# Side-chain changes in a minibinder against a KaiB domain

The target was a KaiB domain-containing protein from Gammaproteobacteria.

Target sequence: MNSALADDTHPHDPALILFVTGEAPRSRRAHLNLTAALEASGIGDVQPREIDLLVEPQEAIDFGIFATPALMHIDASGTRRVLYGDLSDEHSLRDFLSAL

Starting binder sequence: SINVKEEKFNKKLSAIPIMLNVDGKRRLLIFLLSEDGKNEPVVIDEDGNILKLDKKDKKFYKKIGEEFLKELEKENQ

Structure prediction before any mutation:
């Protein structure tokens, strides 16, 4: 069943997407690290979309990621940036989020 | 236009999705990575079903997954 009730992202809306795989510890760490970094950056009310490779494999592939965990940002112009791994490098994650 | 910026690669990955063509059929290999190095293949067929793998198939897909992981690690040391 295809539903228009899912979380839709307009072509010009920015999107922050976390790709995970099941309950893997590294995926859980990425989620926790992202949550902490959003709070530290003053944007803790941003709610990233989460896509699980084992639940939505085709959608994850359509986004073009080559590994999980992966954090993707799509800006209003459609430009994409991706940061791979469990997001444990605070400097890299902070720099990534500074361009939101 | 799509602008993909290269970031420092954080080496703690949980899975690698690999699209394959095996005997004329599309297969999605999800190579699950674990902290102890006991990586396991999960294979999804064209209909979205997880294939039940016997020992021969597990060995086949695991070898593919390990080769891709090795190449990924070389590129991102």
């Amino acid at each position: 069943m295809n539903s228009a009730l899912a979380d839709d992202t307009h072509p010009h809306d920015p999107a922050l997407i976390l790709f995970v795989t099941g309950e893997a510890p590294r995926s859980r760490r990425a989620h926790l690290n992202l949550t902490a970094a959003l709070e530290a950056s003053g944007i803790g009310d941003v709610q990233p979309r989460e896509i699980d490779l084992l639940v939505e494999p085709q959608e994850a592939i359509d986004f073009g990621i080559f590994a999980t965990p992966a954090l993707m940002h799509i800006d209003a112009s459609g430009t994409r940036r991706v940061l791979y791994g469990d997001l444990s490098d605070e400097h890299s994650l902070r720099d990534f989020l500074s361009a939101l | 236009s799509i602008n993909v910026k290269e970031e420092k690669f954080n080496k703690k990955l949980s899975a690698i999705p690999i699209m394959l063509n095996v005997d004329g059929k599309r297969r999605l290999l999800i190579f699950l990575l674990s902290e102890d190095g006991k990586n396991e293949p999960v294979v999804i067929d064209e209909d979205g079903n997880i294939l039940k793998l016997d020992k021969k198939d597990k060995k086949f897909y695991k070898k593919i997954g390990e080769e891709f992981l090795k190449e990924l690690e070389k590129e991102n040391q």

All structures and outcomes here were computed, and none was confirmed by experiment.

## The binder's loops, strands and helix

The first mutant combined K8L, L13M and S34Y, all in binder loops. L13 lay against target A67 and hydrogen-bonded through its backbone to target R26, K8 grazed target L83, and S34 had no steady partner. Predicted binding was far weaker than for the starting design, which remained the baseline. The mutant could not be placed reliably on the target, and no single change could be blamed.

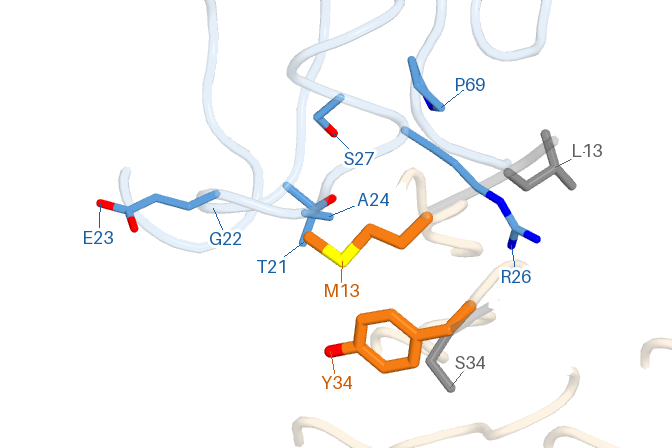
L13M and S34Y laid onto the baseline pose, with old side chains gray, new ones orange and target residues, including R26, S27 and P69, blue. Each close-up shows one of several predicted models, with close polar atoms joined by dashes; the text follows the consensus of the predictions, so the two can differ.

F68Y added a hydroxyl to a residue in the binder's helix that had no steady contact with the target. This mutant was predicted to bind far worse. It had no dependable pose, and the contacts did not explain the loss.

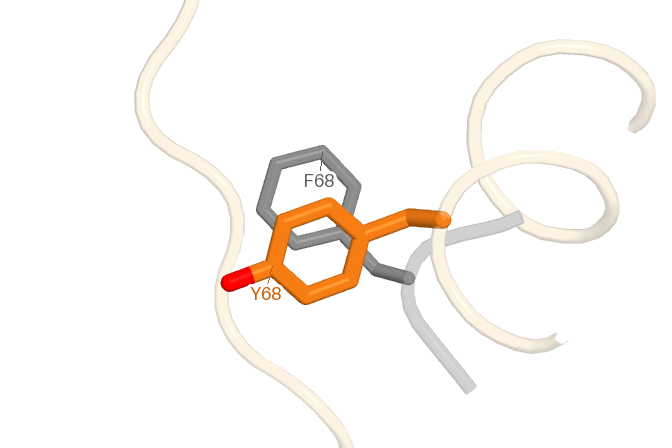
F68Y laid onto the baseline pose, with no target residue near enough to draw.

A15I, L28F and E35M came together. A15, on the binder's first strand, sat against target T21 and made backbone hydrogen bonds with target T68. L28, on the second strand, rested on target P57 and I61, while loop residue E35 formed a salt bridge with target R29. Predicted binding was much weaker, with no settled complex. Added bulk on the strands or the lost charge could have been responsible.

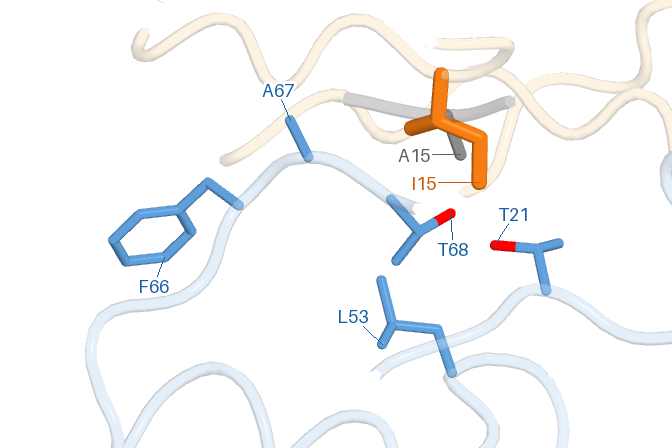
A15I beside target T21, L53 and T68.

## Around target Y84 and T68

F9V shrank a binder loop residue whose ring leaned on target F66 and Y84. Predicted binding was about the same, and the change was not kept. Valine only brushed Y84, while binder E35 gained a salt bridge with target R26. Either the aromatic packing mattered little or the new bridge made up for it.

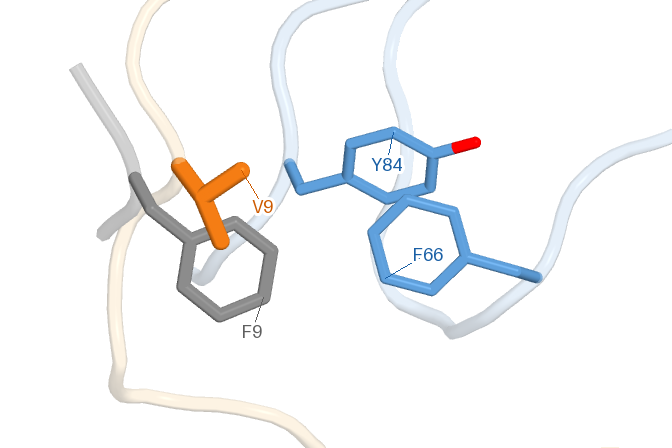
F9V beside target F66 and Y84.

The next mutant carried F9Q, A15Y and P17I. Besides the F9 and A15 contacts, it altered those of first-strand P17, which nestled against target L53, I61 and F66. It was predicted to bind much worse and yielded no trustworthy pose. A tyrosine may have been too large where the two backbones met, though its effect was not isolated.

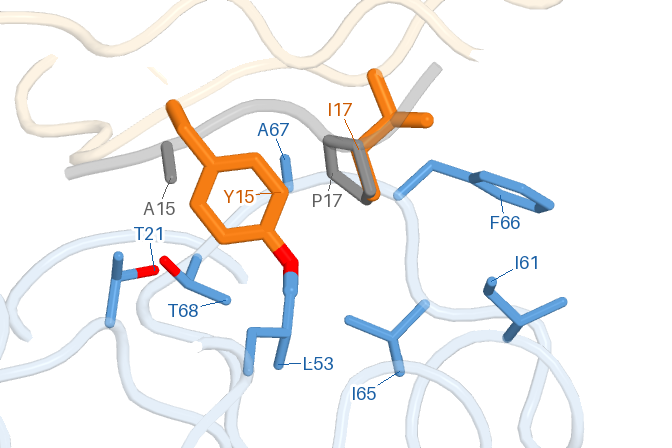
A15Y and P17I among target T21, L53, I61, F66 and T68.

F9M, L33I and E35R changed three binder loop residues: the ring on target F66 and Y84, a leucine without a steady partner, and the acid paired with target R29. Predicted binding fell steeply, leaving no reliable interface to inspect. An arginine facing R29 could have been repelled, but the other changes may have contributed.

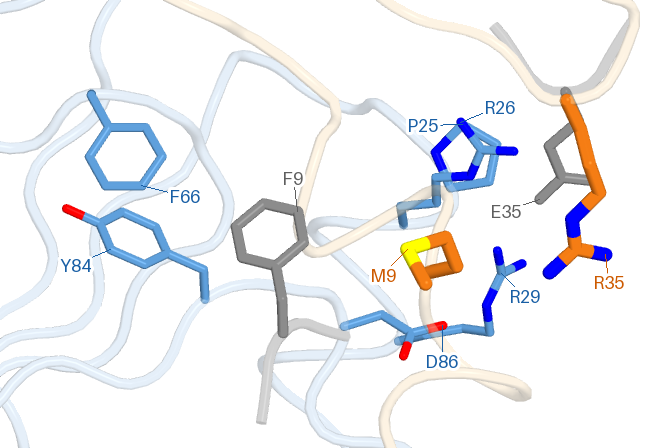
E35R and F9M laid onto the baseline pose near target R26, R29, F66 and Y84.

A15N alone replaced the binder methyl group that touched target T21, beside the backbone pairing with T68. The result was far weaker predicted binding and no convincing pose. Asparagine is larger and more polar than alanine, and it probably could not fit without disturbing that pairing.

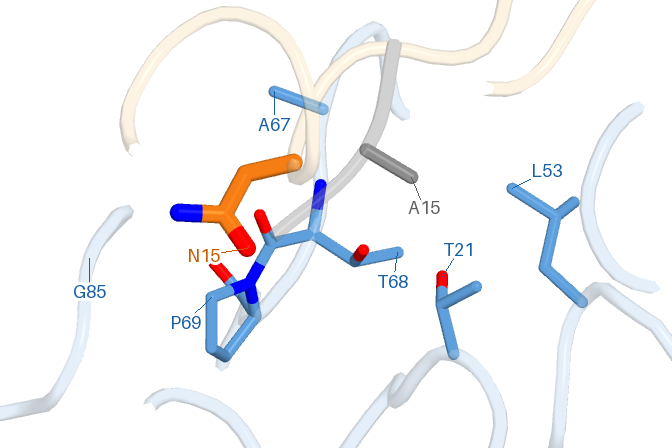
A15N laid onto the baseline pose near target T21, L53 and T68.

## The loop along target R26 and D86

L13M was then made by itself, at the binder leucine that met target A67 and R26. The mutant was predicted to bind far worse, and its position on the target was uncertain. This change could thus have sufficed to sink the first mutant. Both residues are hydrophobic, so leucine's branched, less flexible shape may have been what counted.

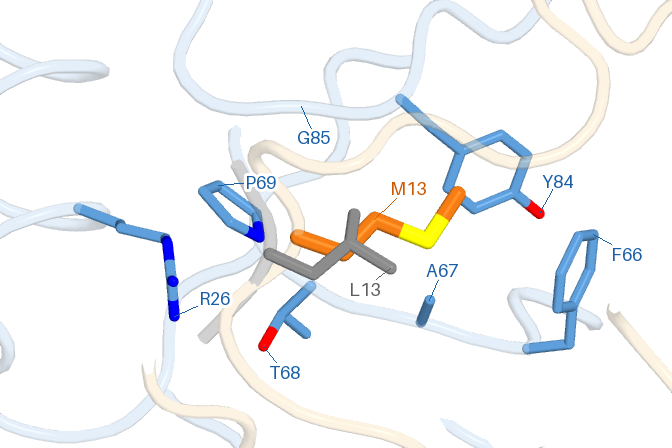
L13M near target R26, A67, P69 and Y84.

N3K, L13D and S14I followed. Binder N3 only skimmed target T79 and R80, L13 covered target A67, and S14 hydrogen-bonded to target S27 and T68, using its backbone as well at T68. Predicted binding was much weaker, and no clear pose emerged. Putting a charge against A67 and removing the serine hydroxyl were both plausible causes.

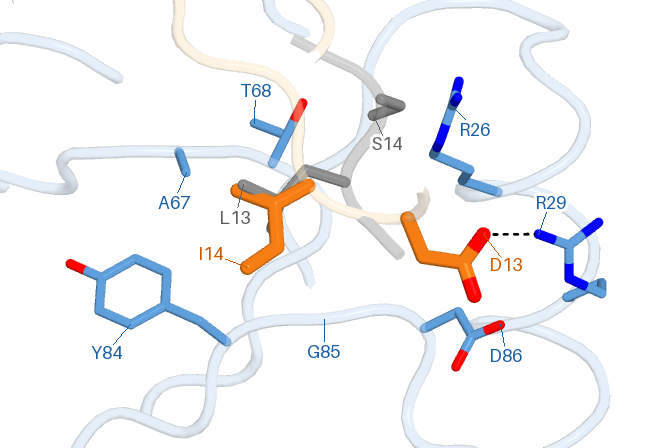
L13D and S14I near target R26, A67, T68 and D86.

K12L replaced a binder lysine that lay along target R26 and D86 and paired with the backbone of D86. Predicted binding dropped sharply, with no credible placement. Leucine could in principle make the same backbone bond, so the loss may have reflected removal of a positive charge beside the aspartate.

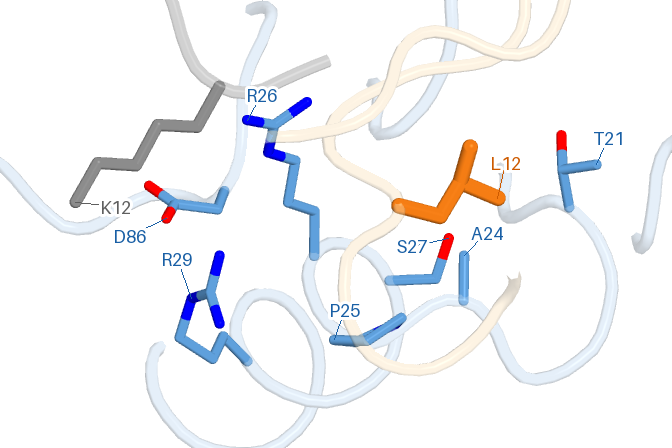
K12L laid onto the baseline pose near target R26 and D86.

Another mutant joined N10Q, I16V and S34F. In the binder, N10 shared a backbone hydrogen bond with target Y84, I16 lightly touched target F66 and A67, and S34 made no lasting contact. It was predicted to bind far worse. The complex was poorly defined, and the old contacts pointed to no obvious culprit.

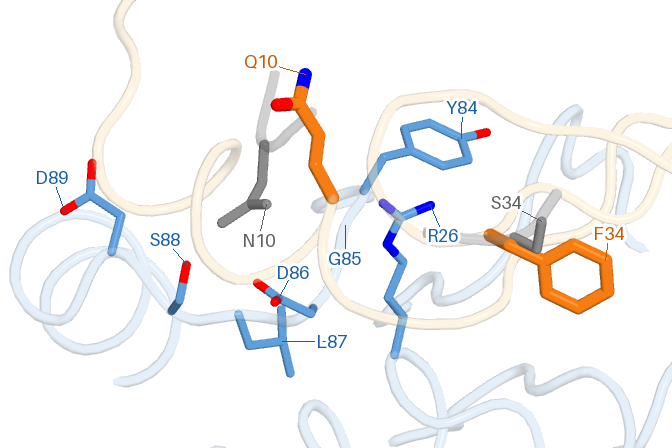
N10Q and S34F laid onto the baseline pose near target R26, Y84 and D86.

## The first strand and its surroundings

E7Y, A15T and I44V altered a binder loop residue that grazed target V82, the alanine against target T21, and a third-strand residue resting on target P57. Predicted binding was far weaker, with no reliable pose, so the starting design was still the baseline. Every mutant that enlarged A15 had fared badly, suggesting a tight space, although only A15N tested that alone.

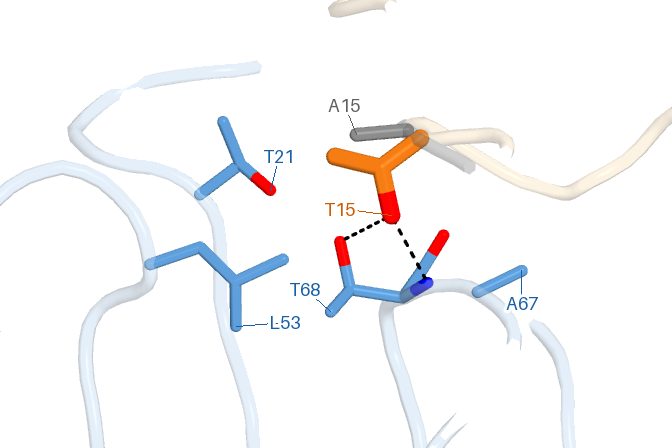
A15T beside target T21, L53, A67 and T68.

P17F replaced the first-strand proline that touched target L53, I61 and F66. This mutant was predicted to bind far better and became the baseline. F17 packed against target L53, A60, F66, A67 and T68 and formed a backbone hydrogen bond with F66, while binder I30 lost its contact with L53. Proline has no backbone NH to donate, so phenylalanine probably extended the pairing between the chains while its ring filled a hydrophobic hollow. The earlier P17I would also have supplied an NH, but its companions F9Q and A15Y could have masked any benefit.

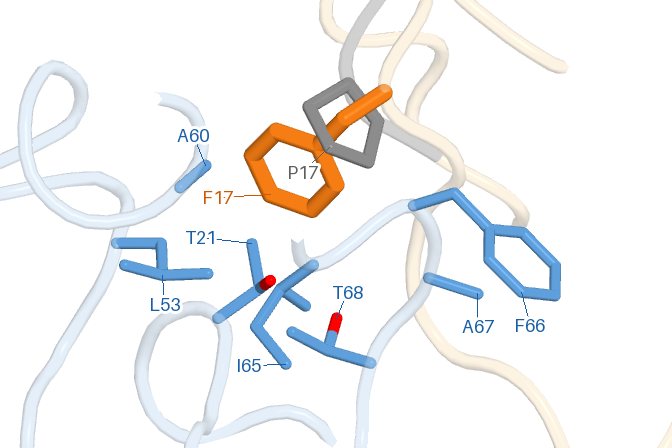
P17F among target L53, A60, F66, A67 and T68.

L13M was next made on the baseline carrying F17, exchanging the leucine beside target A67 and R26. Predicted binding was much weaker, and leucine stayed. As before, the binder found no dependable pose, which suggested that the improved strand had not relaxed the need for leucine's shape.

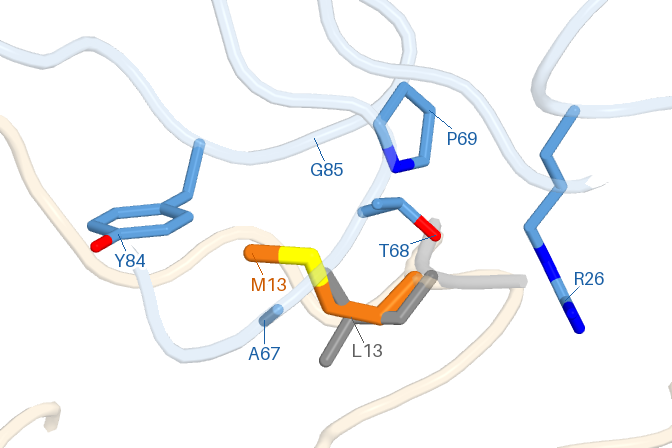
L13M near target R26, A67, T68 and Y84.

E35Q neutralized the binder's loop glutamate, which in this baseline only brushed target P25 and R26. The mutant was predicted to bind far worse and was set aside. Q35 still grazed R26, but binder A15 lost a backbone hydrogen bond to target T68. Such light contacts hardly explained so large an effect; longer-range attraction to target R26 and R29 may have mattered.

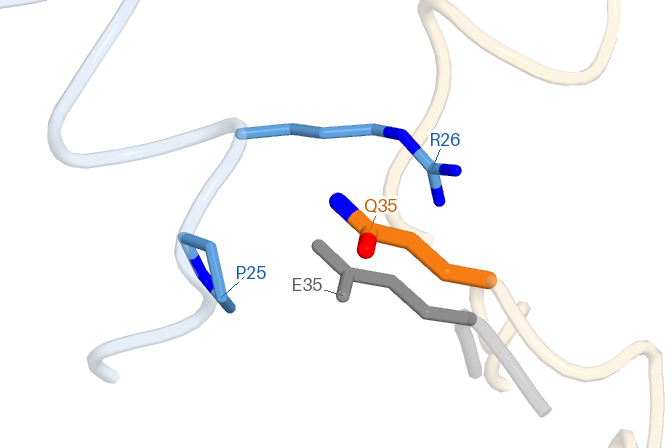
E35Q beside target P25 and R26.

I16V, I50R and F68Y were made together. Binder I16, on the first strand, skimmed target F66 and A67, while I50 in a loop and F68 in the helix had no steady partners. Predicted binding was stronger than for the baseline, and all three changes were kept. V16 retained the same light contacts, R50 just reached target L54, and Y68 just reached target F66. These marginal contacts did not clearly explain the gain, and no one change could be credited. F68Y alone had been very damaging in the starting design, so its effect apparently depended on the surrounding sequence.

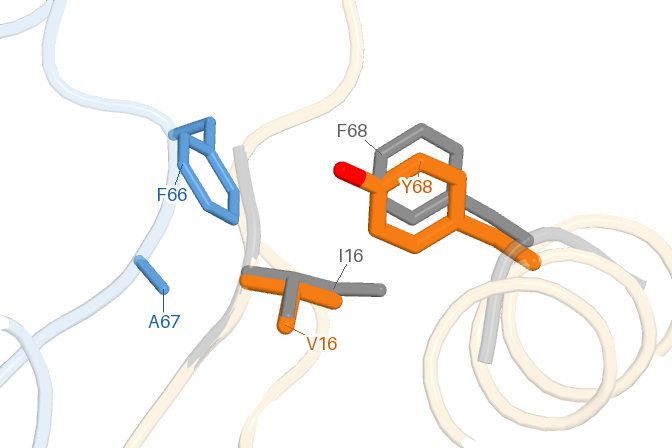
I16V and F68Y near target F66 and A67.

## The interface as a whole

The best design carried I16V, P17F, I50R and F68Y. It was predicted to bind far better than the start, with a confidently modelled interface.

Final binder sequence: SINVKEEKFNKKLSAVFIMLNVDGKRRLLIFLLSEDGKNEPVVIDEDGNRLKLDKKDKKFYKKIGEEYLKELEKENQ

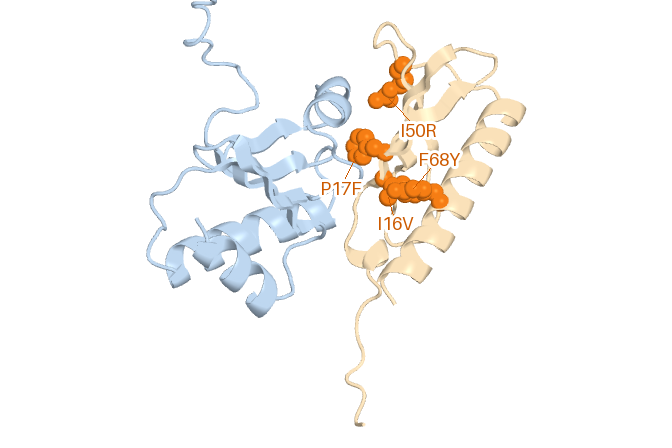
The final complex, with the target pale blue, the binder pale orange and side chains that differ from the start as orange spheres.

The predictions favored a binder whose residues 12 to 17 laid their backbone along the target, with K12 bonding to target D86, S14 and A15 to T68, and F17 to F66. The preferred side chains were a positive lysine at 12, a branched leucine at 13, a small alanine at 15 and an aromatic ring in place of proline at 17. The serine hydroxyl at 14 bonded to target S27 and T68, though it was never changed alone. An acid was favored at binder position 35, which in the final design formed a salt bridge with target R29.

Hydrophobic binder residues surrounded this core: M19 on target I61, L28 and I44 on P57, I30 on L54, and L72 on F66. Binder F9 covered target Y84, but valine had served about as well in the starting design. The predictions argued against enlarging A15, removing the charge of K12 or E35, or treating methionine as a safe substitute for L13.